Student: An isoleucine near the end of this STAS-like domain-containing protein from Bacillaceae sits ringed by the side chains of a minibinder. How does the rest of that binder meet the site?

The target is: MNINVFDIIGRSALSMSKGNDLYEVIIRHIKKGEKITLNFENVEMFASLFFNTSIGRLLKDYKPEELSEKVRFENLTPVGKDLLRRSIRNSAEYFSNESVRTAIDKVVPEIEGKDR

The starting binder is: SIKYEELDPEDKEVVDSQKKMAIVIKKLEKKLGLKEPMTSHEILIYMANHFKEFKKFVKSVLGVDDKELKKILKFFLGQFRYPFLLQ

Structure prediction before any mutation:
Amino acid sequence: MNINVFDIIGRSALSMSKGNDLYEVIIRHIKKGEKITLNFENVEMFASLFFNTSIGRLLKDYKPEELSEKVRFENLTPVGKDLLRRSIRNSAEYFSNESVRTAIDKVVPEIEGKDR
Amino acid sequence: SIKYEELDPEDKEVVDSQKKMAIVIKKLEKKLGLKEPMTSHEILIYMANHFKEFKKFVKSVLGVDDKELKKILKFFLGQFRYPFLLQ
């Protein structure tokens, strides 16, 4: 399955909202047992926030080697490749490292708000 | 290639937040006397272990109220790990 990322999010892959949109497309196909190729042609700007939300989120359910079997990435810029690799590494560490997860989970309620 | 004014509002907000984060982290590195830039891991661990101090520092550096501070801290988390706001 070949997916044109530009058609989903446009020229700039920065926001959490765009990250969510891409995640929902990816997870829909993976849950059907499909292998997908994400084509980033014409996507010109990236942020860690986008990749953490779209791809890093998958590391909750898939180890990096499983993810590499199910999802391929094409036509990323050098910056995009670097940010993607960092996002996968950091997210895998977060989900597999109880010490890191515990440290961050202490502050999450105050940041994400369970305001009354 | 892409100019700031060509970005949609959500992407502009990310760019603005990244600039604020860079200012805060640079000043934190100076405050701590660090010779090397902090890694994402070091920033997250510092934030977790010194959270009250970090909040006051961010508020002071950026001159923001508590509502805006909470918003900025959400961007800090999102830049370094998967944000819980999406669940």

Tutor: While the binder's fourth helix packs on that residue, the target's Ile111, its N-terminal end lies over the target's Arg11 to Lys18, and its tail reaches the target's Arg57 and Tyr94. Every structure and binding verdict here is computed, not measured.

Student: My colleague expects the binder substitution p.Arg81Phe to weaken binding. Is that so?

Tutor: No, predicted binding is stronger, making this the current lead. Arginine lay against the target's Tyr94 and Ile104, while phenylalanine meets Asn90 and Ile104. An uncharged side chain probably suits this partly hydrophobic patch better.

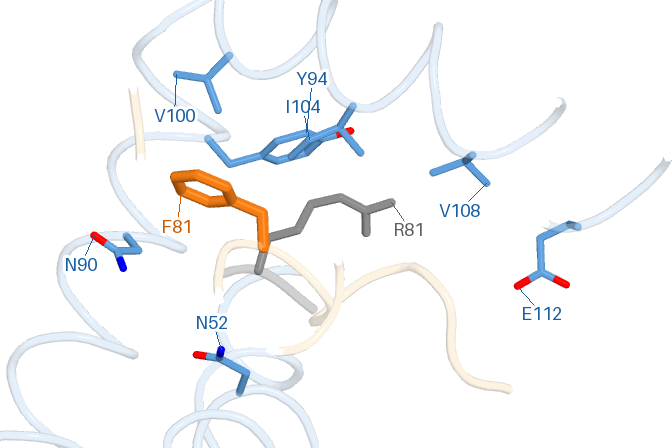
The site of p.Arg81Phe, with the old side chain gray, the new one orange, and target residues including Asn90, Tyr94 and Ile104 blue. Throughout, dashed lines are the polar contacts of just the one model drawn; the text goes by what most predictions agree on, which may be fewer bonds.

Student: Is p.Ile45Met/p.Leu86Gly predicted to bind more strongly?

Tutor: Yes, and it becomes the current lead. Methionine settles on the target's Ala103, which isoleucine only grazed. Glycine gives up leucine's packing on the target's Arg57 but forms a backbone hydrogen bond to Tyr94. Longer reach or a more flexible tail could be responsible.

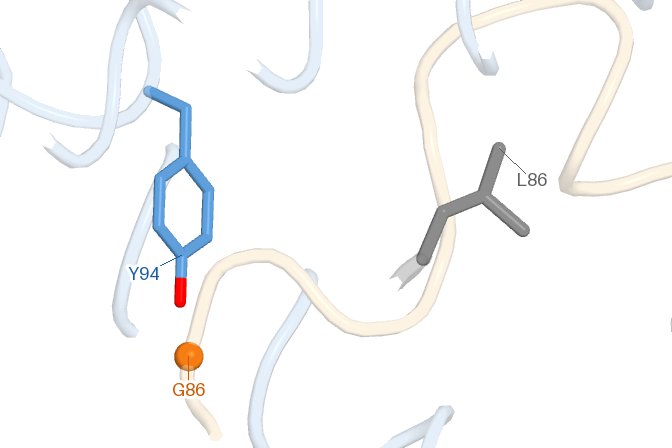
The p.Leu86Gly substitution beside target Tyr94, with the old binder laid onto the new pose.

Student: Is p.Leu77Ala a weaker or stronger partner?

Tutor: Weaker, the prediction says, so it is dropped. Leucine covered the target's Val107 and Ile111, whereas alanine scarcely reaches Ile111. Nearby backbone hydrogen bonds to the target's Asn52 and Asn90 also disappear, suggesting that leucine's bulk helps seat the fourth helix.

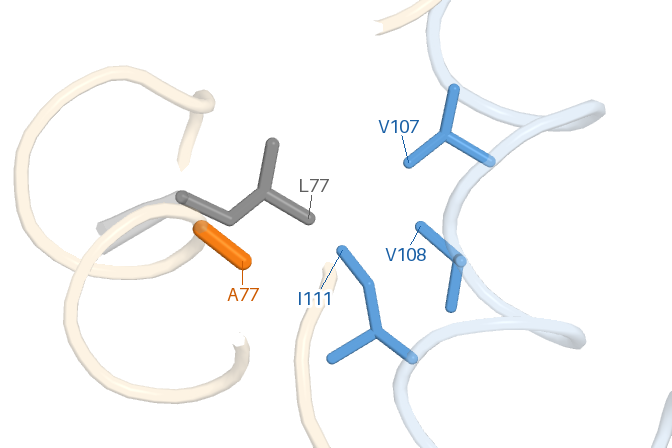
The p.Leu77Ala substitution with target Val107, Val108 and Ile111.

Student: Does p.Asp8Ala/p.Phe81His/p.Phe84Met undermine what the current lead does well?

Tutor: Yes, modelled binding falls, and the lead stays. Alanine loses the salt bridge to the target's Lys18, histidine leaves its Ile104 for Asn90 and Tyr94, and methionine fails to keep phenylalanine's contact with its Glu112. Any of these could matter.

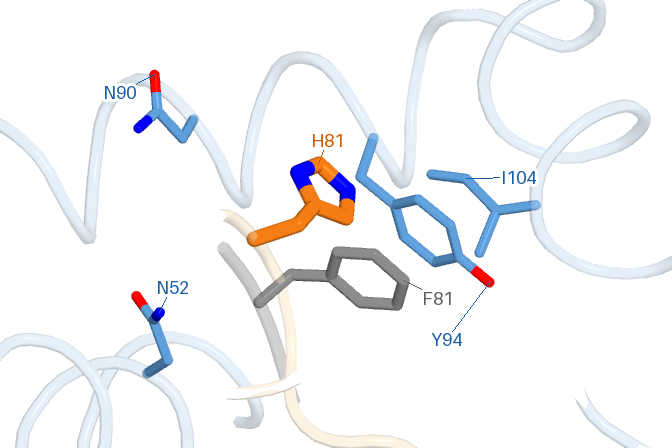
The p.Phe81His substitution with target Asn90, Tyr94 and Ile104.

Student: Would my colleague be right that p.Asp11Val/p.Phe84Lys binds more poorly?

Tutor: Yes, far more poorly in the prediction, so it is discarded. Aspartate hydrogen-bonded to the target's Ser12 and Ser15 backbone and paired with Lys18. Valine can do none of that and merely rests on the target's Leu14 and Met45. Lys84 finds no steady partner, and the binder shifts position.

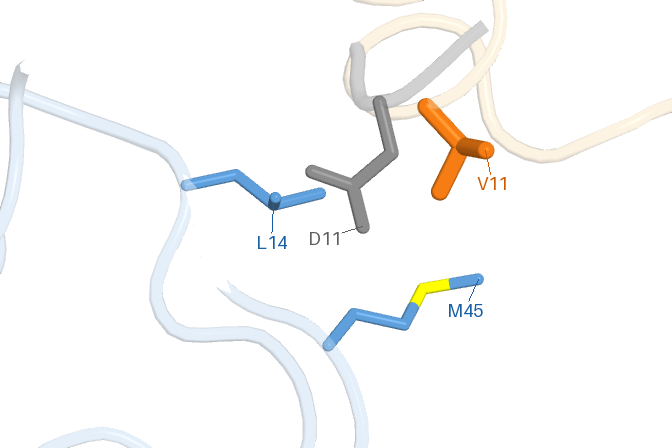
The p.Asp11Val substitution with target Leu14 and Met45, the old binder laid onto the new pose.

Student: Should we expect tighter binding from p.Leu7Phe/p.Phe80Leu?

Tutor: No, it is predicted to be much weaker, and the lead stands. Residue 7 moves from the target's Leu14 to Met45, and residue 80 loses its backbone hydrogen bond to the target's Asn90. The binder's Asp11 also loses contacts, so the larger ring at 7 may disturb its neighbours.

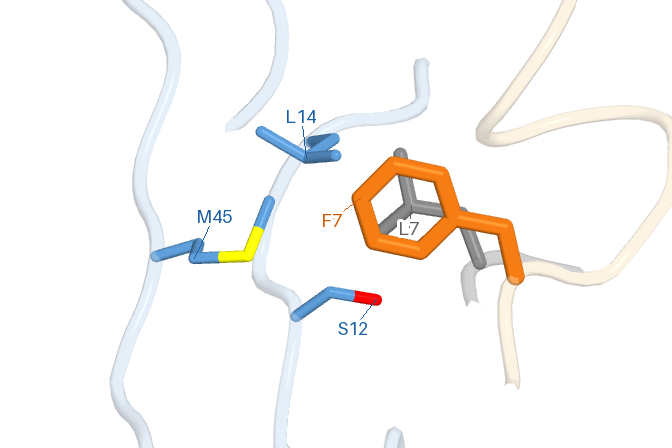
The p.Leu7Phe substitution with target Ser12, Leu14 and Met45.

Student: Does p.Ile2Tyr/p.Phe80Gln make a weaker or stronger partner?

Tutor: A far weaker one, as modelled, and it is set aside. Isoleucine nestled among the target's Arg11, Ser12, Glu44 and Met45, but tyrosine keeps only Arg11 and Met45. Gln80 loses the backbone bond to the target's Asn90, and the binder's Tyr82 leaves the target's Thr53 and Arg57. Both ends of the binder suffer.

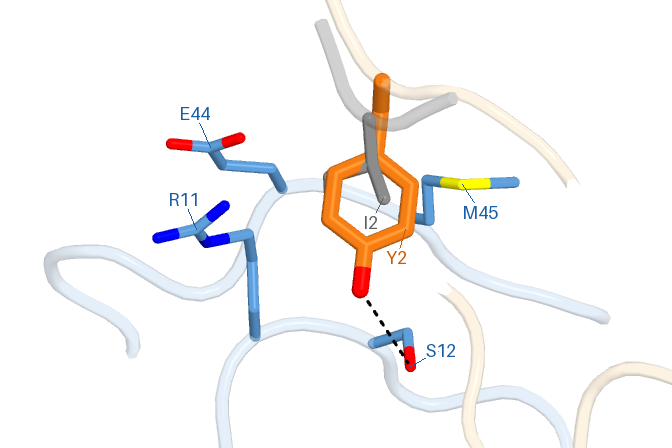
The p.Ile2Tyr substitution with target Arg11, Ser12, Glu44 and Met45.

Student: Does p.Leu7Ala/p.Ala48Trp undercut the current lead?

Tutor: Yes, severely in the prediction, so we keep the lead. Leucine sat on the target's Leu14 and alanine against its Ala103, but this candidate cannot be placed with any confidence. Lost packing at 7 and crowding at 48 are only guesses.

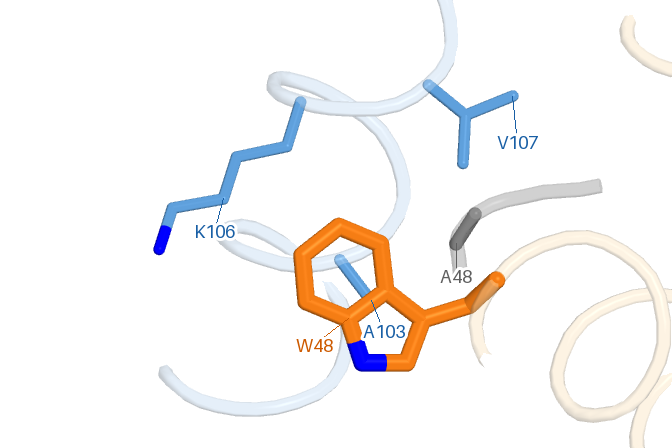
The p.Ala48Trp substitution with target Ala103, Lys106 and Val107.

Student: My colleague suspects that p.Ile2Val/p.Gln79Ile binds less well. What is your opinion?

Tutor: The prediction agrees, and the lead is unchanged. The shorter valine retains only the target's Met45. Ile79 keeps the backbone bond to the target's Asn52 and adds one to Ser48, yet the binder's Tyr82 again leaves the target's Thr53 and Arg57. An extra hydrogen bond apparently need not offset lost packing.

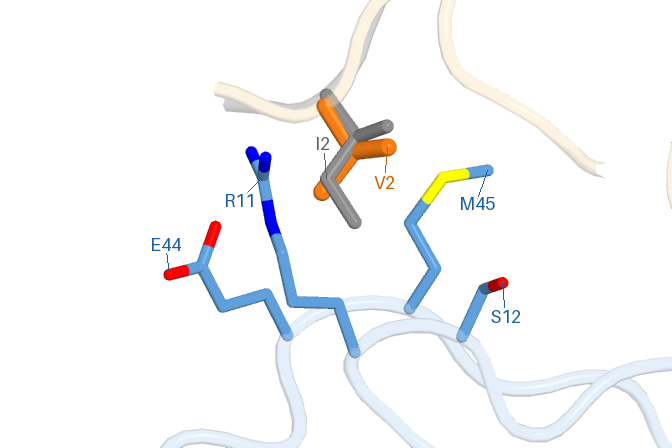
The p.Ile2Val substitution with target Arg11, Ser12, Glu44 and Met45.

Student: Is p.Asp8Gln predicted to bind more strongly?

Tutor: No, it appears comparable and is not adopted. The salt bridge to the target's Lys18 becomes a hydrogen bond, so a neutral polar partner seems sufficient here.

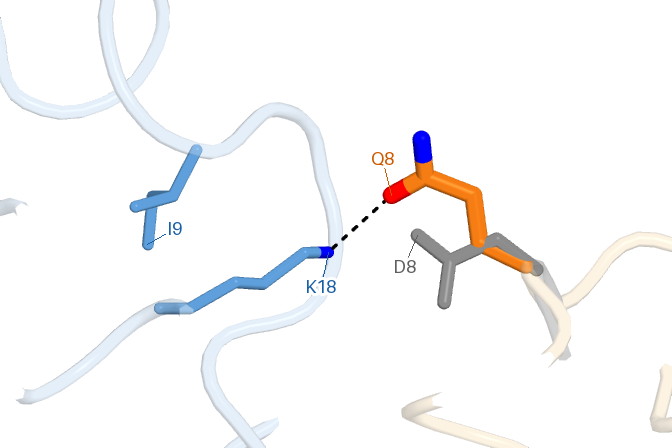
The p.Asp8Gln substitution with target Ile9 and Lys18.

Student: Which way does p.Lys70Asp/p.Leu77Arg/p.Gln87Tyr go, weaker or stronger?

Tutor: Much weaker by prediction, so it is dropped. Residue 70 loses an already faint contact, and tyrosine forfeits glutamine's backbone bond to the target's Lys60. Arg77 keeps the target's Ile111 and pairs with Glu112 but abandons Val107. A charge may sit badly on that hydrophobic surface, though this candidate cannot isolate it.

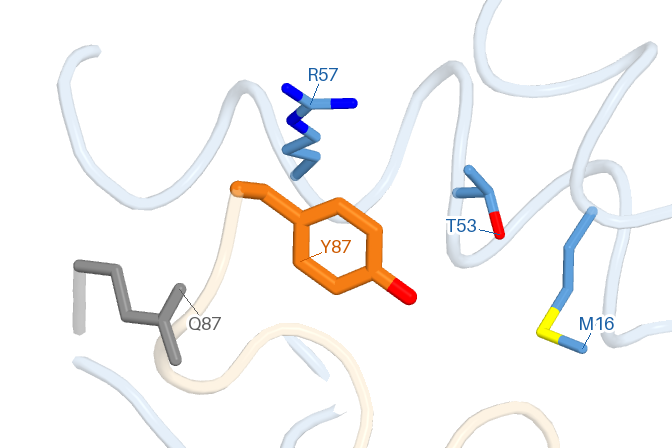
The p.Gln87Tyr substitution with target Met16, Thr53 and Arg57, the old binder laid onto the new pose.

Student: Does p.Phe57Leu undermine the current lead?

Tutor: No, it builds on it in the prediction and takes over as lead. Neither side chain steadily touches the target, so direct contact cannot explain this. Perhaps the binder's helices settle differently, since its Lys55 gains a salt bridge to the target's Glu110, and its Lys74 and Leu77 gain packing on the target's Ile111 and Ile104, respectively.

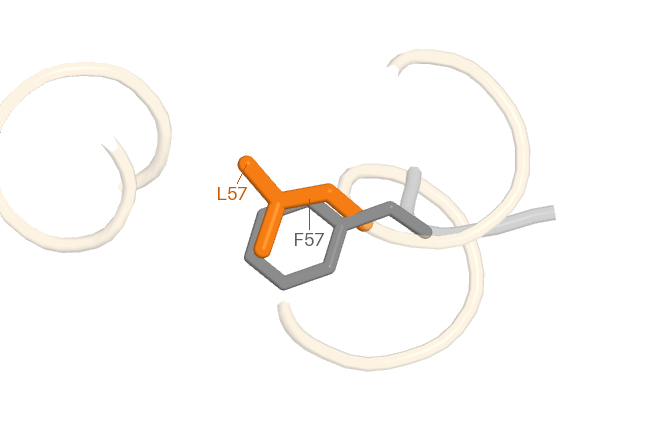
The p.Phe57Leu substitution, with no target residue close enough to draw.

Student: Is p.Phe80Tyr/p.Phe84Tyr a poorer binder, as my colleague thinks?

Tutor: Yes, computed binding is weaker, and the lead holds. Tyr80 loses the backbone bond to the target's Asn90, while Tyr84 keeps the target's Glu112 but loses Val108. Neither added hydroxyl finds a hydrogen bond across the interface to compensate.

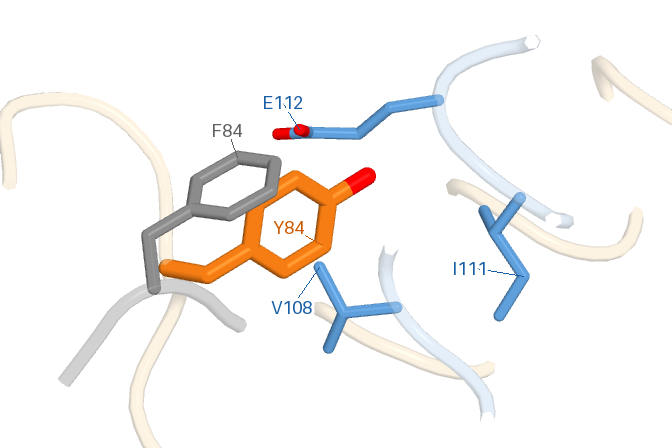
The p.Phe84Tyr substitution with target Val108, Ile111 and Glu112.

Student: Does the prediction give p.His41Lys stronger binding?

Tutor: No, about the same, so it is not carried forward. Lysine forms a salt bridge with the target's Glu93, which histidine only brushed. However, the binder's Leu77 and Phe81 lose packing on the target's Ile104 and Tyr94, which may cancel any benefit.

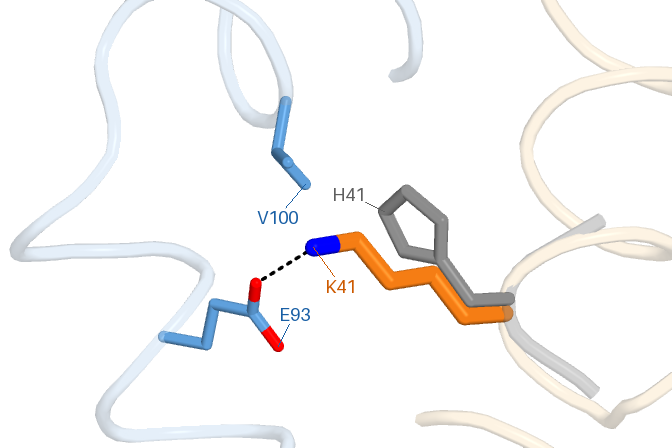
The p.His41Lys substitution with target Glu93 and Val100.

Student: Is p.Phe81Ile/p.Leu85Asp the weaker or stronger partner?

Tutor: Stronger, as predicted, and it is now the current lead. Isoleucine keeps the target's Tyr94 and Ile104 and adds Asn90. Aspartate surrenders leucine's packing on the target's Arg57, Ser91, Tyr94 and Phe95, and just skims Lys60. A compact hydrophobe may fit well at 81, and an acid may suit the basic surroundings of 85, but their effects are inseparable here.

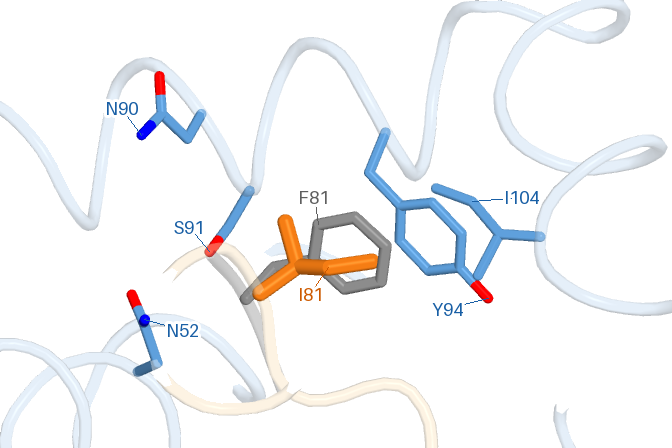
The p.Phe81Ile substitution with target Asn90, Tyr94 and Ile104.

Student: Does p.Ser40Asp/p.Phe51Met/p.Phe75Leu erode the lead's strengths?

Tutor: No, predicted binding improves, and this becomes the current lead. Aspartate hydrogen-bonds to the target's Asn90, where serine had no steady contact. Met51 keeps the target's Val107 and Ile111 but releases Glu110, and Leu75 loosens its hold on the target's Leu49. The binder's Phe80 regains its backbone bond to Asn90. That polar anchoring may help, though no substitution can be credited alone.

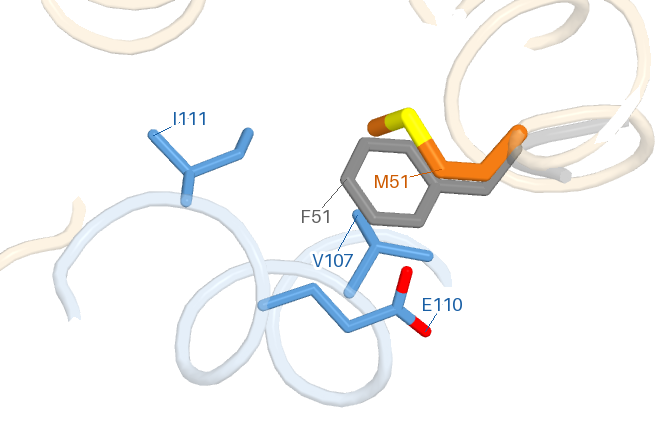
The p.Phe51Met substitution with target Val107, Glu110 and Ile111.

Student: My colleague thinks p.Phe80Leu on its own binds more poorly. Do you agree?

Tutor: No, predicted binding is comparable, and the lead stays. Both residues bond to the target's Asn52 and Asn90 through the backbone, so the ring seems dispensable. That casts suspicion on p.Leu7Phe in the earlier pairing, although the surrounding binder has since changed.

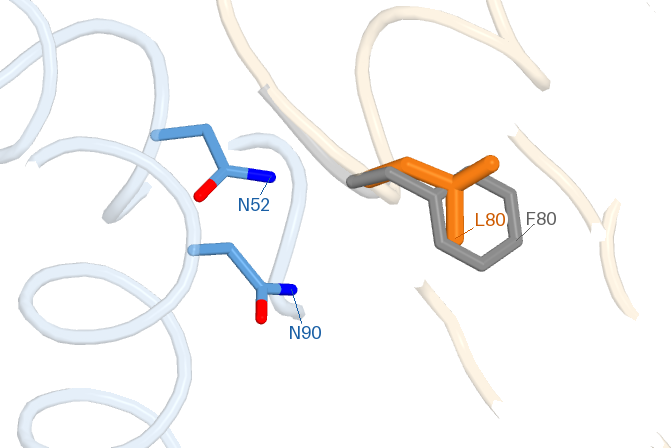
The p.Phe80Leu substitution with target Asn52 and Asn90.

Student: Which design is best overall?

Tutor: The one carrying p.Ser40Asp/p.Ile45Met/p.Phe51Met/p.Phe57Leu/p.Phe75Leu/p.Arg81Ile/p.Leu85Asp/p.Leu86Gly. It is predicted to bind far better than the start, with a confidently modelled interface in which its Asp85 now pairs with the target's Arg57.

Its sequence is: SIKYEELDPEDKEVVDSQKKMAIVIKKLEKKLGLKEPMTDHEILMYMANHMKEFKKLVKSVLGVDDKELKKILKLFLGQFIYPFDGQ

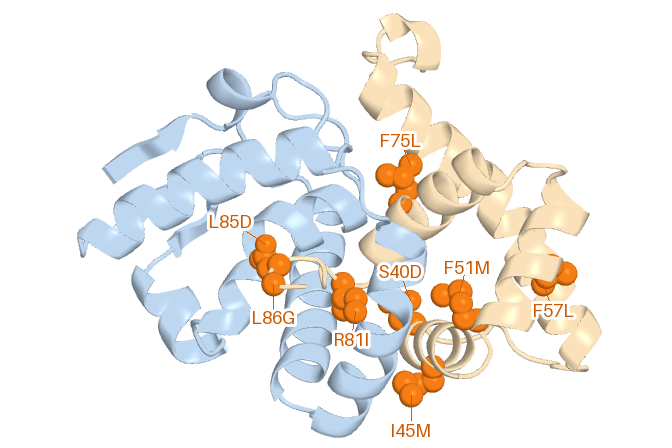
The final complex, with the target pale blue, the binder pale orange and side chains that differ from the start as orange spheres.

Student: So what does this target want from a binder?

Tutor: The predictions favor hydrophobic cover for the target's Ile104, Val107 and Ile111, supplied by the binder's Met51, Leu77 and an uncharged residue such as Ile81. They favor binder backbone at 78 to 80 bonding to the target's Asn52 and Asn90, with Tyr82 lying on the target's Thr53 and Arg57, and phenylalanine kept at 84. The acids at binder positions 40 and 85 fit too, although neither appears alone.

At the binder's other end, they favor Ile2 and Leu7 packing on the target's Met45 and Leu14, with Asp11 engaging its Ser12, Ser15 and Lys18. Position 8 accepts aspartate or glutamine.

They argue against shrinking Leu77 and, less certainly because those substitutions come in groups, against resizing residues 2 or 7, removing the acid at 11, adding bulk at 48 or placing a charge at 77. A new salt bridge brings no predicted gain in the candidates where it comes with lost hydrophobic packing.